The target is a SnoaL-like domain-containing protein.

Target sequence: MSVTELPQSPTAGLYQEIQQFYAQQMHLLDDGRVGEWADTFTEDGVFAANAQPVPAVGRAAITEAAAKATEAYAAAGVQRRHWLGMVSVESATPEAVTARCYALVIETPRGGRPEIKASTLCEDRIVRSGGTWRIQDRQITRDDLI

Starting antibody Fv, with VH and VL each numbered sequentially: VH: DVQLQESGPSLVKPSQTLSLTCSVTGDSIRFQYWSWIRKFPGNRLEYMGYVRSRGRTYYNPSLKSRISITRDTSKNQYYLDLNSVTTEDTATYYCANLVYGYWGQGTLVTVSA VL: DIVLTQSPATLSVTPGNSVSLSCRASQSISSSLHWYQQKSHESPRLLIKAVKIRASGIPSRFSGSGSGTDFTLSINSVETEDFGMYFCQQLKTPPFTFGGGTKLEIK

Computed backbone of the complex, before any changes:
Amino acid sequence: MSVTELPQSPTAGLYQEIQQFYAQQMHLLDDGRVGEWADTFTEDGVFAANAQPVPAVGRAAITEAAAKATEAYAAAGVQRRHWLGMVSVESATPEAVTARCYALVIETPRGGRPEIKASTLCEDRIVRSGGTWRIQDRQITRDDLI
Amino acid sequence: DVQLQESGPSLVKPSQTLSLTCSVTGDSIRFQYWSWIRKFPGNRLEYMGYVRSRGRTYYNPSLKSRISITRDTSKNQYYLDLNSVTTEDTATYYCANLVYGYWGQGTLVTVSA
Amino acid sequence: DIVLTQSPATLSVTPGNSVSLSCRASQSISSSLHWYQQKSHESPRLLIKAVKIRASGIPSRFSGSGSGTDFTLSINSVETEDFGMYFCQQLKTPPFTFGGGTKLEIK
């Protein structure tokens, strides 16, 4: 009898697919390739953060928000890097994965020093859609706004 | 399939606390936004508030001093408490996830002496 | 609060004909508008999310359009099961307000 059950470990192949997905997704965002980054969400994808009282519902809303933010950072001469780590696959089926990870956002002004701007928890529902992994639901918790 | 079910009393006396439970099956309440909405006589819908990840909440300012929304993730339930009710709080109360359109069946709560 | 104004209040239609229902927001809500159907003694049923994305199981005769402040729900070839109340609802700025509804009834 077990009082506490831990999630079953994913297959090694699945875990690597999720790690590769996250790496590619963050590269798109950090390189300012907003349209391609938004395509890593399902059409009805949801992006929510505790920094905002309102979820972004649908790829169109997610694209709009990311484009606005990316333009602001470019105008300010700031490079952002999203570092994801401590990735855990919490549940999995062939078609859907629930994952949890930490994200650090490093901001570096042109000519300046890098600064940790945010430390976050990321909780994702990831699905097979159109032959690839896409985010169906992303929940971000910024630690400084708990 | 995701299902939401409201439960609680159908009659509450004025000045008391209206307390409702939403039981959720088919999805975890750890994620997303889990809301309470009420429908008054005459078909007016009012958004009351939500609870979300880590227990964070939003409350409609019109209710802010009287409303509390909490959750219990081990039971996969979330709760509405509305204090100091009056007859104007008589309504059908729904729990819902507005992002995905999941709604309970609704429960009529009458506030009457 | 963002006010959603639906028109007309009542719309009478003969089955087989097409209709359009209007929802106007008091300020821009971009694409954050949902459409619901509610029949007597039932819970609201999500039809369209984010202006134009049909919810699971919704027939293709339902479609949505618009952006910003002006939105339309279209029903092509109305069927008898389509009669009832229709609400728009914004998910841009809390509180997440609802429109006053349009009643679709048989002509």

All structures and binding effects here are computed predictions, not measurements.

## Candidate 1

Would a variant with VH tyrosine 33 to glutamate and VH serine 53 to glycine outcompete the starting design?

Result: No, it is predicted to lose by far. VH Tyr33 rests against target Ala48 and Pro55, while VH Ser53 only grazes the target. The variant cannot be placed reliably, so harm from losing the ring is only an inference.

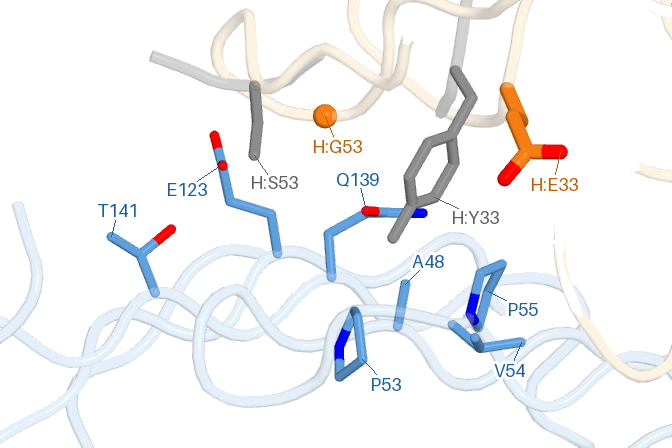
VH tyrosine 33 to glutamate and serine 53 to glycine, with old side chains gray, new ones orange, and target residues, including Ala48 and Pro55, blue. The close-ups each come from a single predicted structure, whose polar contacts are dashed; a bond that most other predictions lack is treated as absent in the text.

## Candidate 2

Is binding enhanced by VH glutamine 32 to glycine with VH arginine 56 to glutamine?

Result: Yes, predicted binding is enhanced, and both mutations enter the running best. VH Gly32 gives up faint contacts with target Asp137 and Gln139. VH Arg56 lies against target Asn50 and hydrogen-bonds to the Leu145 backbone, whereas glutamine merely brushes both. These losses do not explain the gain.

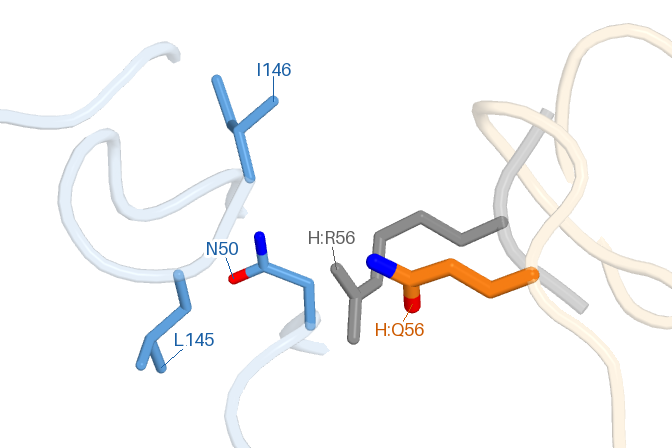
VH arginine 56 to glutamine, with target Asn50 and Leu145.

## Candidate 3

What happens to affinity with VH tyrosine 33 to arginine and VH tyrosine 50 to tryptophan?

Result: Predicted affinity falls. VH Arg33 trades packing against target Ala48 and Pro55 for backbone hydrogen bonds, while VH Trp50 loses tyrosine's bond to the target Pro53 backbone. The new polar contacts apparently cannot replace what the tyrosines provide.

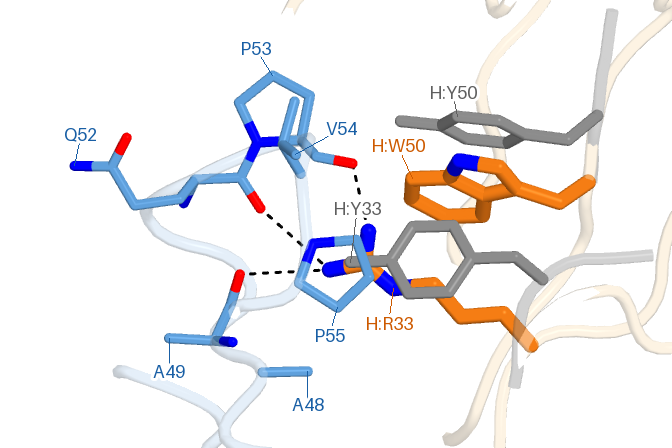
VH tyrosine 33 to arginine and tyrosine 50 to tryptophan, with target Ala48, Pro53 and Pro55.

## Candidate 4

Any binding penalty from VH aspartate 27 to phenylalanine with VL alanine 50 to serine?

Result: Yes, a large predicted penalty. VH Asp27 forms a salt bridge with target Arg125, which phenylalanine can only lean against. VL residue 50 stays marginal, so the lost charge pairing is the likelier cause.

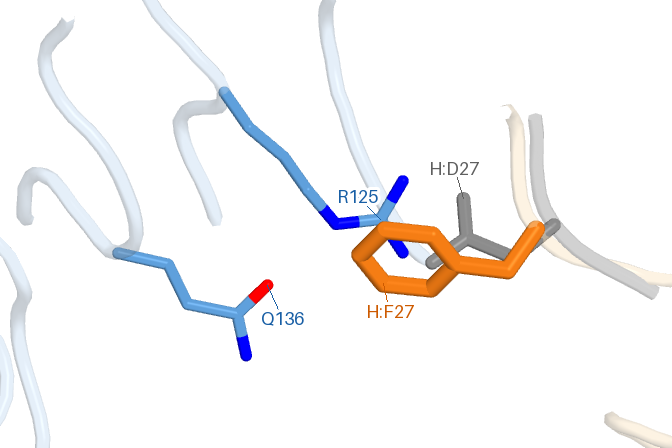
VH aspartate 27 to phenylalanine, with target Arg125 and the old binder overlaid on the new pose.

## Candidate 5

Does a variant with VH phenylalanine 31 to tyrosine and VH arginine 54 to methionine bind more tightly than the running best?

Result: No, modelled binding is essentially unchanged, and neither mutation is kept. VH Tyr31 adds a hydrogen bond to target Glu123 and contact with Gln139, without evident benefit. VH Met54 preserves arginine's packing against target Thr141 and Ile146.

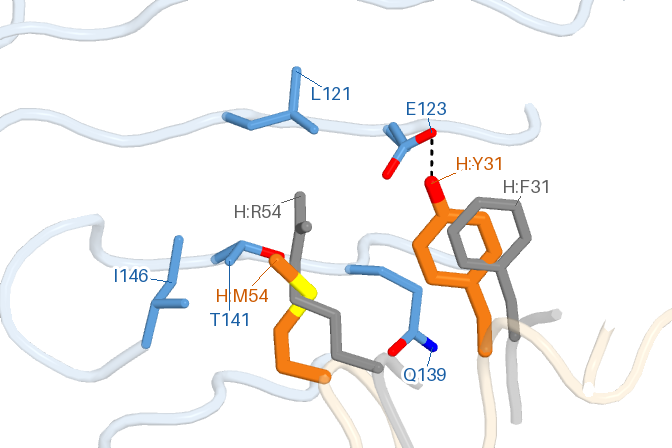
VH phenylalanine 31 to tyrosine and arginine 54 to methionine, with target Glu123, Thr141 and Ile146.

## Candidate 6

Do VH phenylalanine 31 to lysine and VH arginine 54 to alanine improve affinity?

Result: Yes, predicted affinity improves, and both are carried forward. VH Lys31 places a positive charge by target Glu123, while VH Ala54 keeps contact with target Ile146 but not Thr141. Elsewhere, VH Gln56 bonds to the target Leu145 backbone, VH Leu98 meets target Pro55, and VL His34 meets target Val57. Either mutation could be responsible.

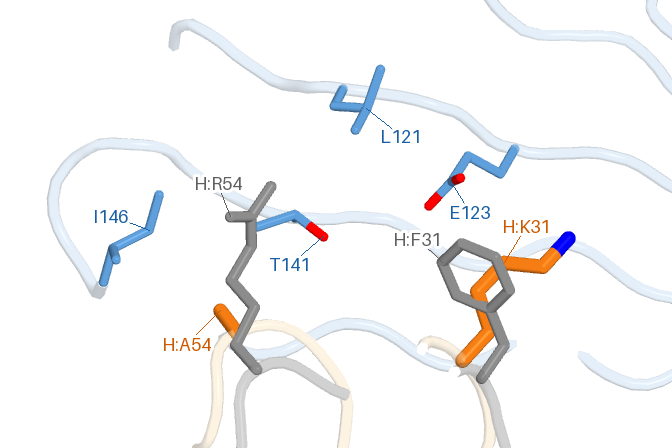
VH phenylalanine 31 to lysine and arginine 54 to alanine, with target Glu123 and Ile146.

## Candidate 7

Would a variant with VH tyrosine 33 to tryptophan and VL lysine 92 to tyrosine outcompete the running best?

Result: No, it is expected to lose. VH Trp33 reaches target Val54 and bonds to the Pro53 backbone, but VH Tyr50 loses its own bond there. The salt bridge from VL Lys92 to target Glu64 also disappears. The larger ring may disturb its neighbours, though the effects are not separated.

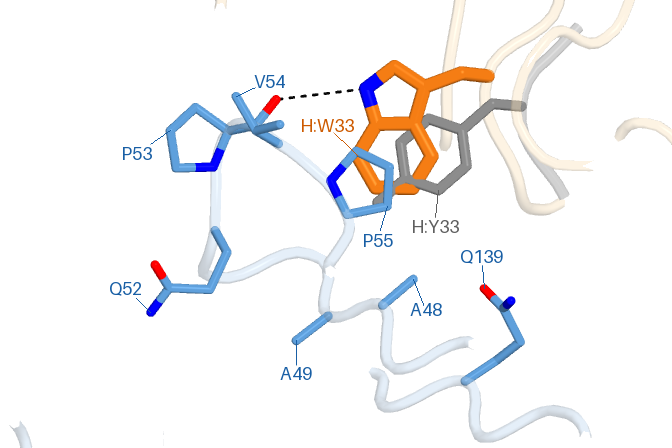
VH tyrosine 33 to tryptophan, with target Pro53, Val54 and Pro55.

## Candidate 8

Is binding enhanced by VH serine 53 to glutamine with VL lysine 92 to valine?

Result: No, computed binding is essentially unaltered, and the running best stands. The longer VH Gln53 reaches target Asn50 and hydrogen-bonds to the Ile140 backbone, while VL Val92 forfeits the salt bridge to target Glu64. Gain and loss may cancel.

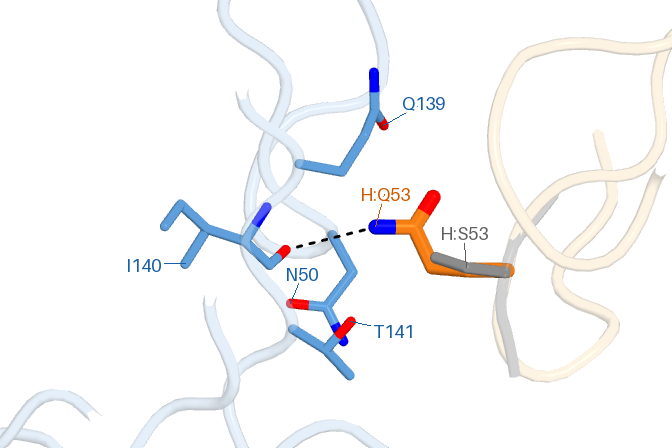
VH serine 53 to glutamine, with target Asn50 and Ile140.

## Candidate 9

What happens to affinity with VH arginine 52 to asparagine and VH glutamine 56 to glutamate?

Result: Predicted affinity falls sharply. VH Arg52 hydrogen-bonds to the target backbone at Ala49 and Gln52, which asparagine is probably too short to reach. VH Glu56, lacking glutamine's side-chain donor, loses the bond to target Leu145. Both positions loosen against target Asn50.

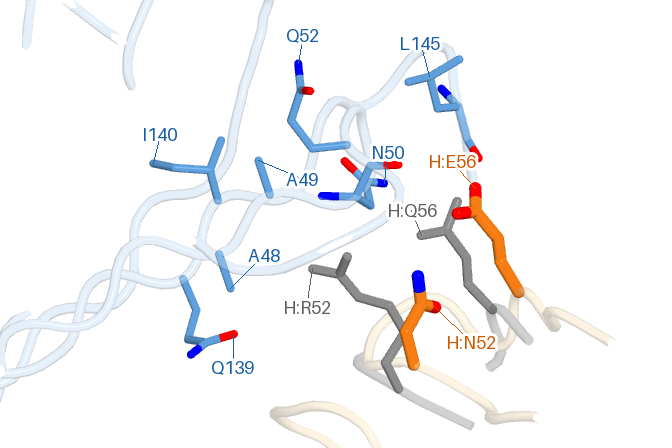
VH arginine 52 to asparagine and glutamine 56 to glutamate, with target Ala49, Gln52 and Leu145.

## Candidate 10

Any binding penalty from VH tyrosine 100 to leucine with VL phenylalanine 96 to tryptophan?

Result: Yes, a heavy modelled penalty. VH Tyr100, in CDR-H3, sits against target Val46 and hydrogen-bonds to Asp137, whereas leucine makes no lasting contact. At VL 96, the bulkier ring shifts from target Val54 to Pro55. Both changes may hurt.

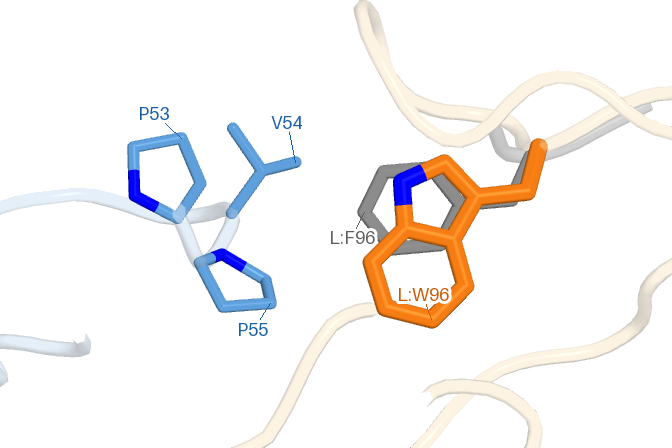
VL phenylalanine 96 to tryptophan, with target Val54 and Pro55.

## Candidate 11

Does a variant with VL serine 31 to threonine and VL phenylalanine 96 to tyrosine bind more tightly than the running best?

Result: No, predicted binding is weaker. VL Thr31 remains peripheral, and VL Tyr96 keeps contact with target Val54 while adding a bond to the Pro53 backbone. Packing elsewhere against target Pro55 and Val57 slips, but it also does in candidate 8, so the cause is unclear.

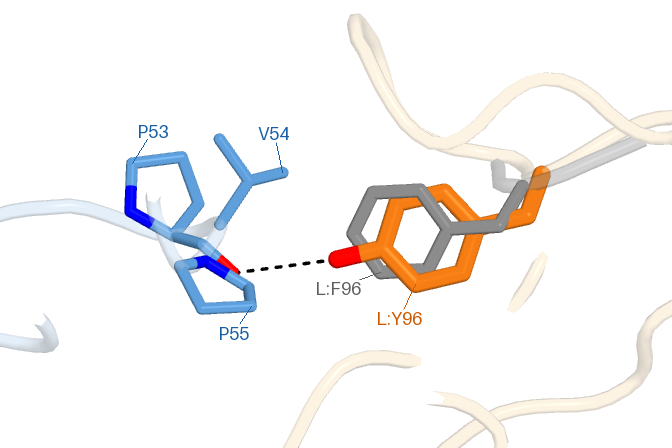
VL phenylalanine 96 to tyrosine, with target Pro53 and Val54.

## Candidate 12

Do VL serine 31 to aspartate and VL leucine 91 to asparagine improve affinity?

Result: No, computed affinity drops. Both positions only skim the target, before and after. Polar VL Asn91 may be a poor neighbour for nonpolar target Val54, Pro55 and Val57, though the contacts reveal little.

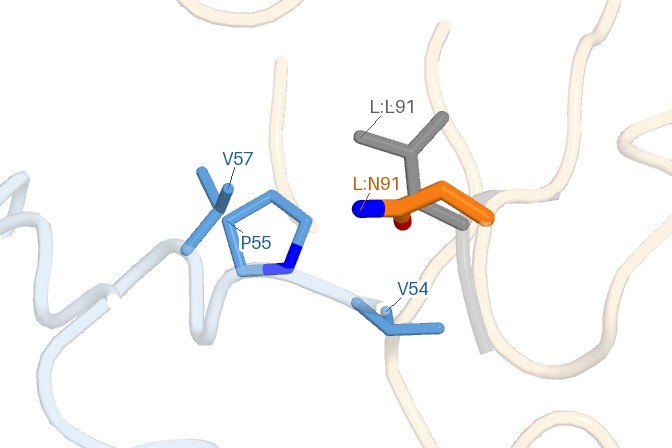
VL leucine 91 to asparagine, with target Val54, Pro55 and Val57.

## Candidate 13

Would a variant with VH leucine 98 to glutamine and VL serine 31 to arginine outcompete the running best?

Result: No, it is predicted to lose badly. VH Gln98 drops leucine's contact with target Pro55, VL His34 leaves target Val57, and VL Arg31 scarcely reaches target Ala60. Candidate 8 tolerates the same losses, so they do not explain a fall this large.

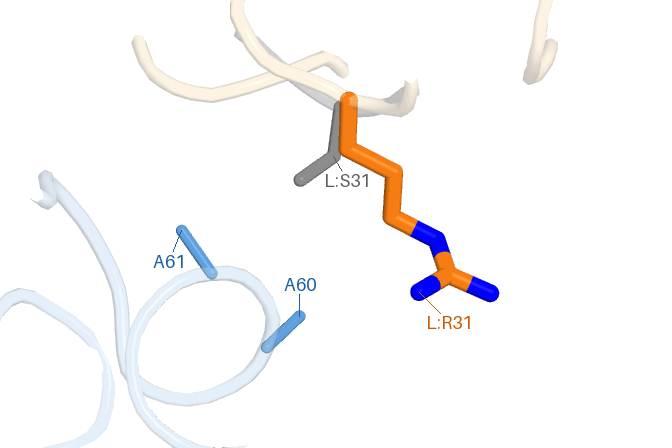
VL serine 31 to arginine, with target Ala60 and Ala61.

## Candidate 14

Is binding enhanced by VH serine 53 to leucine with VL proline 94 to leucine?

Result: Yes, modelled binding is enhanced, and both mutations are kept. VH Leu53 settles against target Thr141, which serine only grazes. VL Leu94 extends proline's contact with target Val54 to Pro53, and VH Arg52 gains a bond to the target Asn50 backbone. The added nonpolar packing plausibly outweighs contacts lost elsewhere, though neither leucine is tested alone.

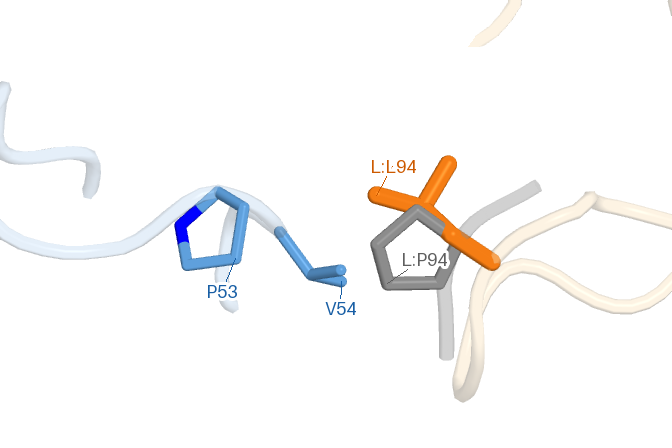
VL proline 94 to leucine, with target Pro53 and Val54.

## Candidate 15

What happens to affinity with VL leucine 91 to tyrosine and VL lysine 92 to proline?

Result: Predicted affinity falls. VL Tyr91 gains packing and a backbone hydrogen bond at target Pro55, but VL Pro92 swaps the salt bridge with target Glu64 for contact with Val54. VH Arg52 also loses its bond to target Ala49. The losses seem to dominate.

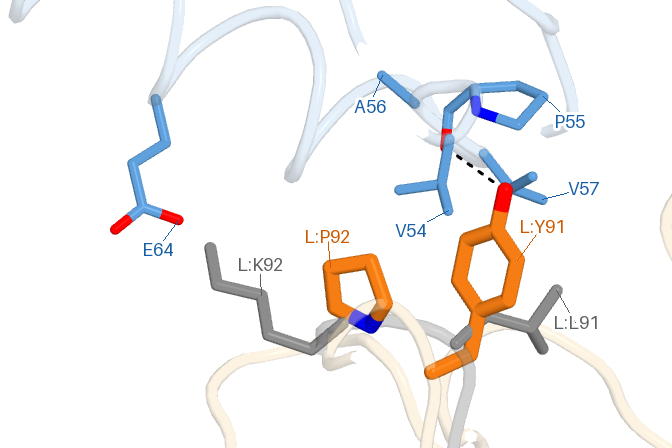
VL leucine 91 to tyrosine and lysine 92 to proline, with target Val54, Pro55 and Glu64.

## What the target wants

Candidate 14 is the overall best, predicted to bind far better than the start. It combines VH Lys31, Gly32, Leu53, Ala54 and Gln56 with VL Leu94.

Final sequence: VH: DVQLQESGPSLVKPSQTLSLTCSVTGDSIRKGYWSWIRKFPGNRLEYMGYVRLAGQTYYNPSLKSRISITRDTSKNQYYLDLNSVTTEDTATYYCANLVYGYWGQGTLVTVSA VL: DIVLTQSPATLSVTPGNSVSLSCRASQSISSSLHWYQQKSHESPRLLIKAVKIRASGIPSRFSGSGSGTDFTLSINSVETEDFGMYFCQQLKTLPFTFGGGTKLEIK

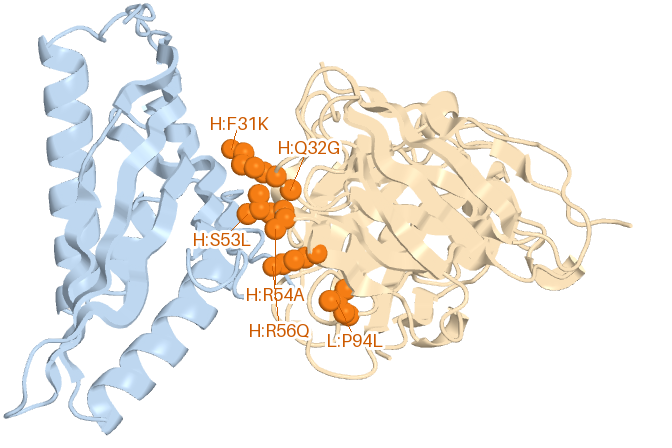
The whole final complex, with the target pale blue, the binder pale orange, and side chains that differ from the start as orange spheres.

The predictions favor aromatic and aliphatic cover for target Pro53, Val54, Pro55 and Val57, supplied by VH Tyr33 and Val99 and VL Leu94 and Phe96. The exposed backbone of that target loop suits hydrogen-bond donors with reach, namely VH Arg52 and Tyr50. On the target's strands, VH Tyr100 offers a ring to Val46 and a hydrogen bond to Asp137, while VH Leu53 covers target Thr141.

Complementary charges complete the modelled interface: VH Arg30 pairs with target Glu123, VL Lys49 with target Asp44, and VL Lys92 with target Glu64.

Because the mutations come in pairs, lessons about single positions are tentative. The predictions disfavor replacing VH Asp27, Tyr33, Arg52 or Tyr100, enlarging VL Phe96, or making VH Leu98 or VL Leu91 polar, and no candidate that alters VL Ser31 fares well. They favor adding packing while preserving these anchors over gaining new hydrogen bonds at their expense.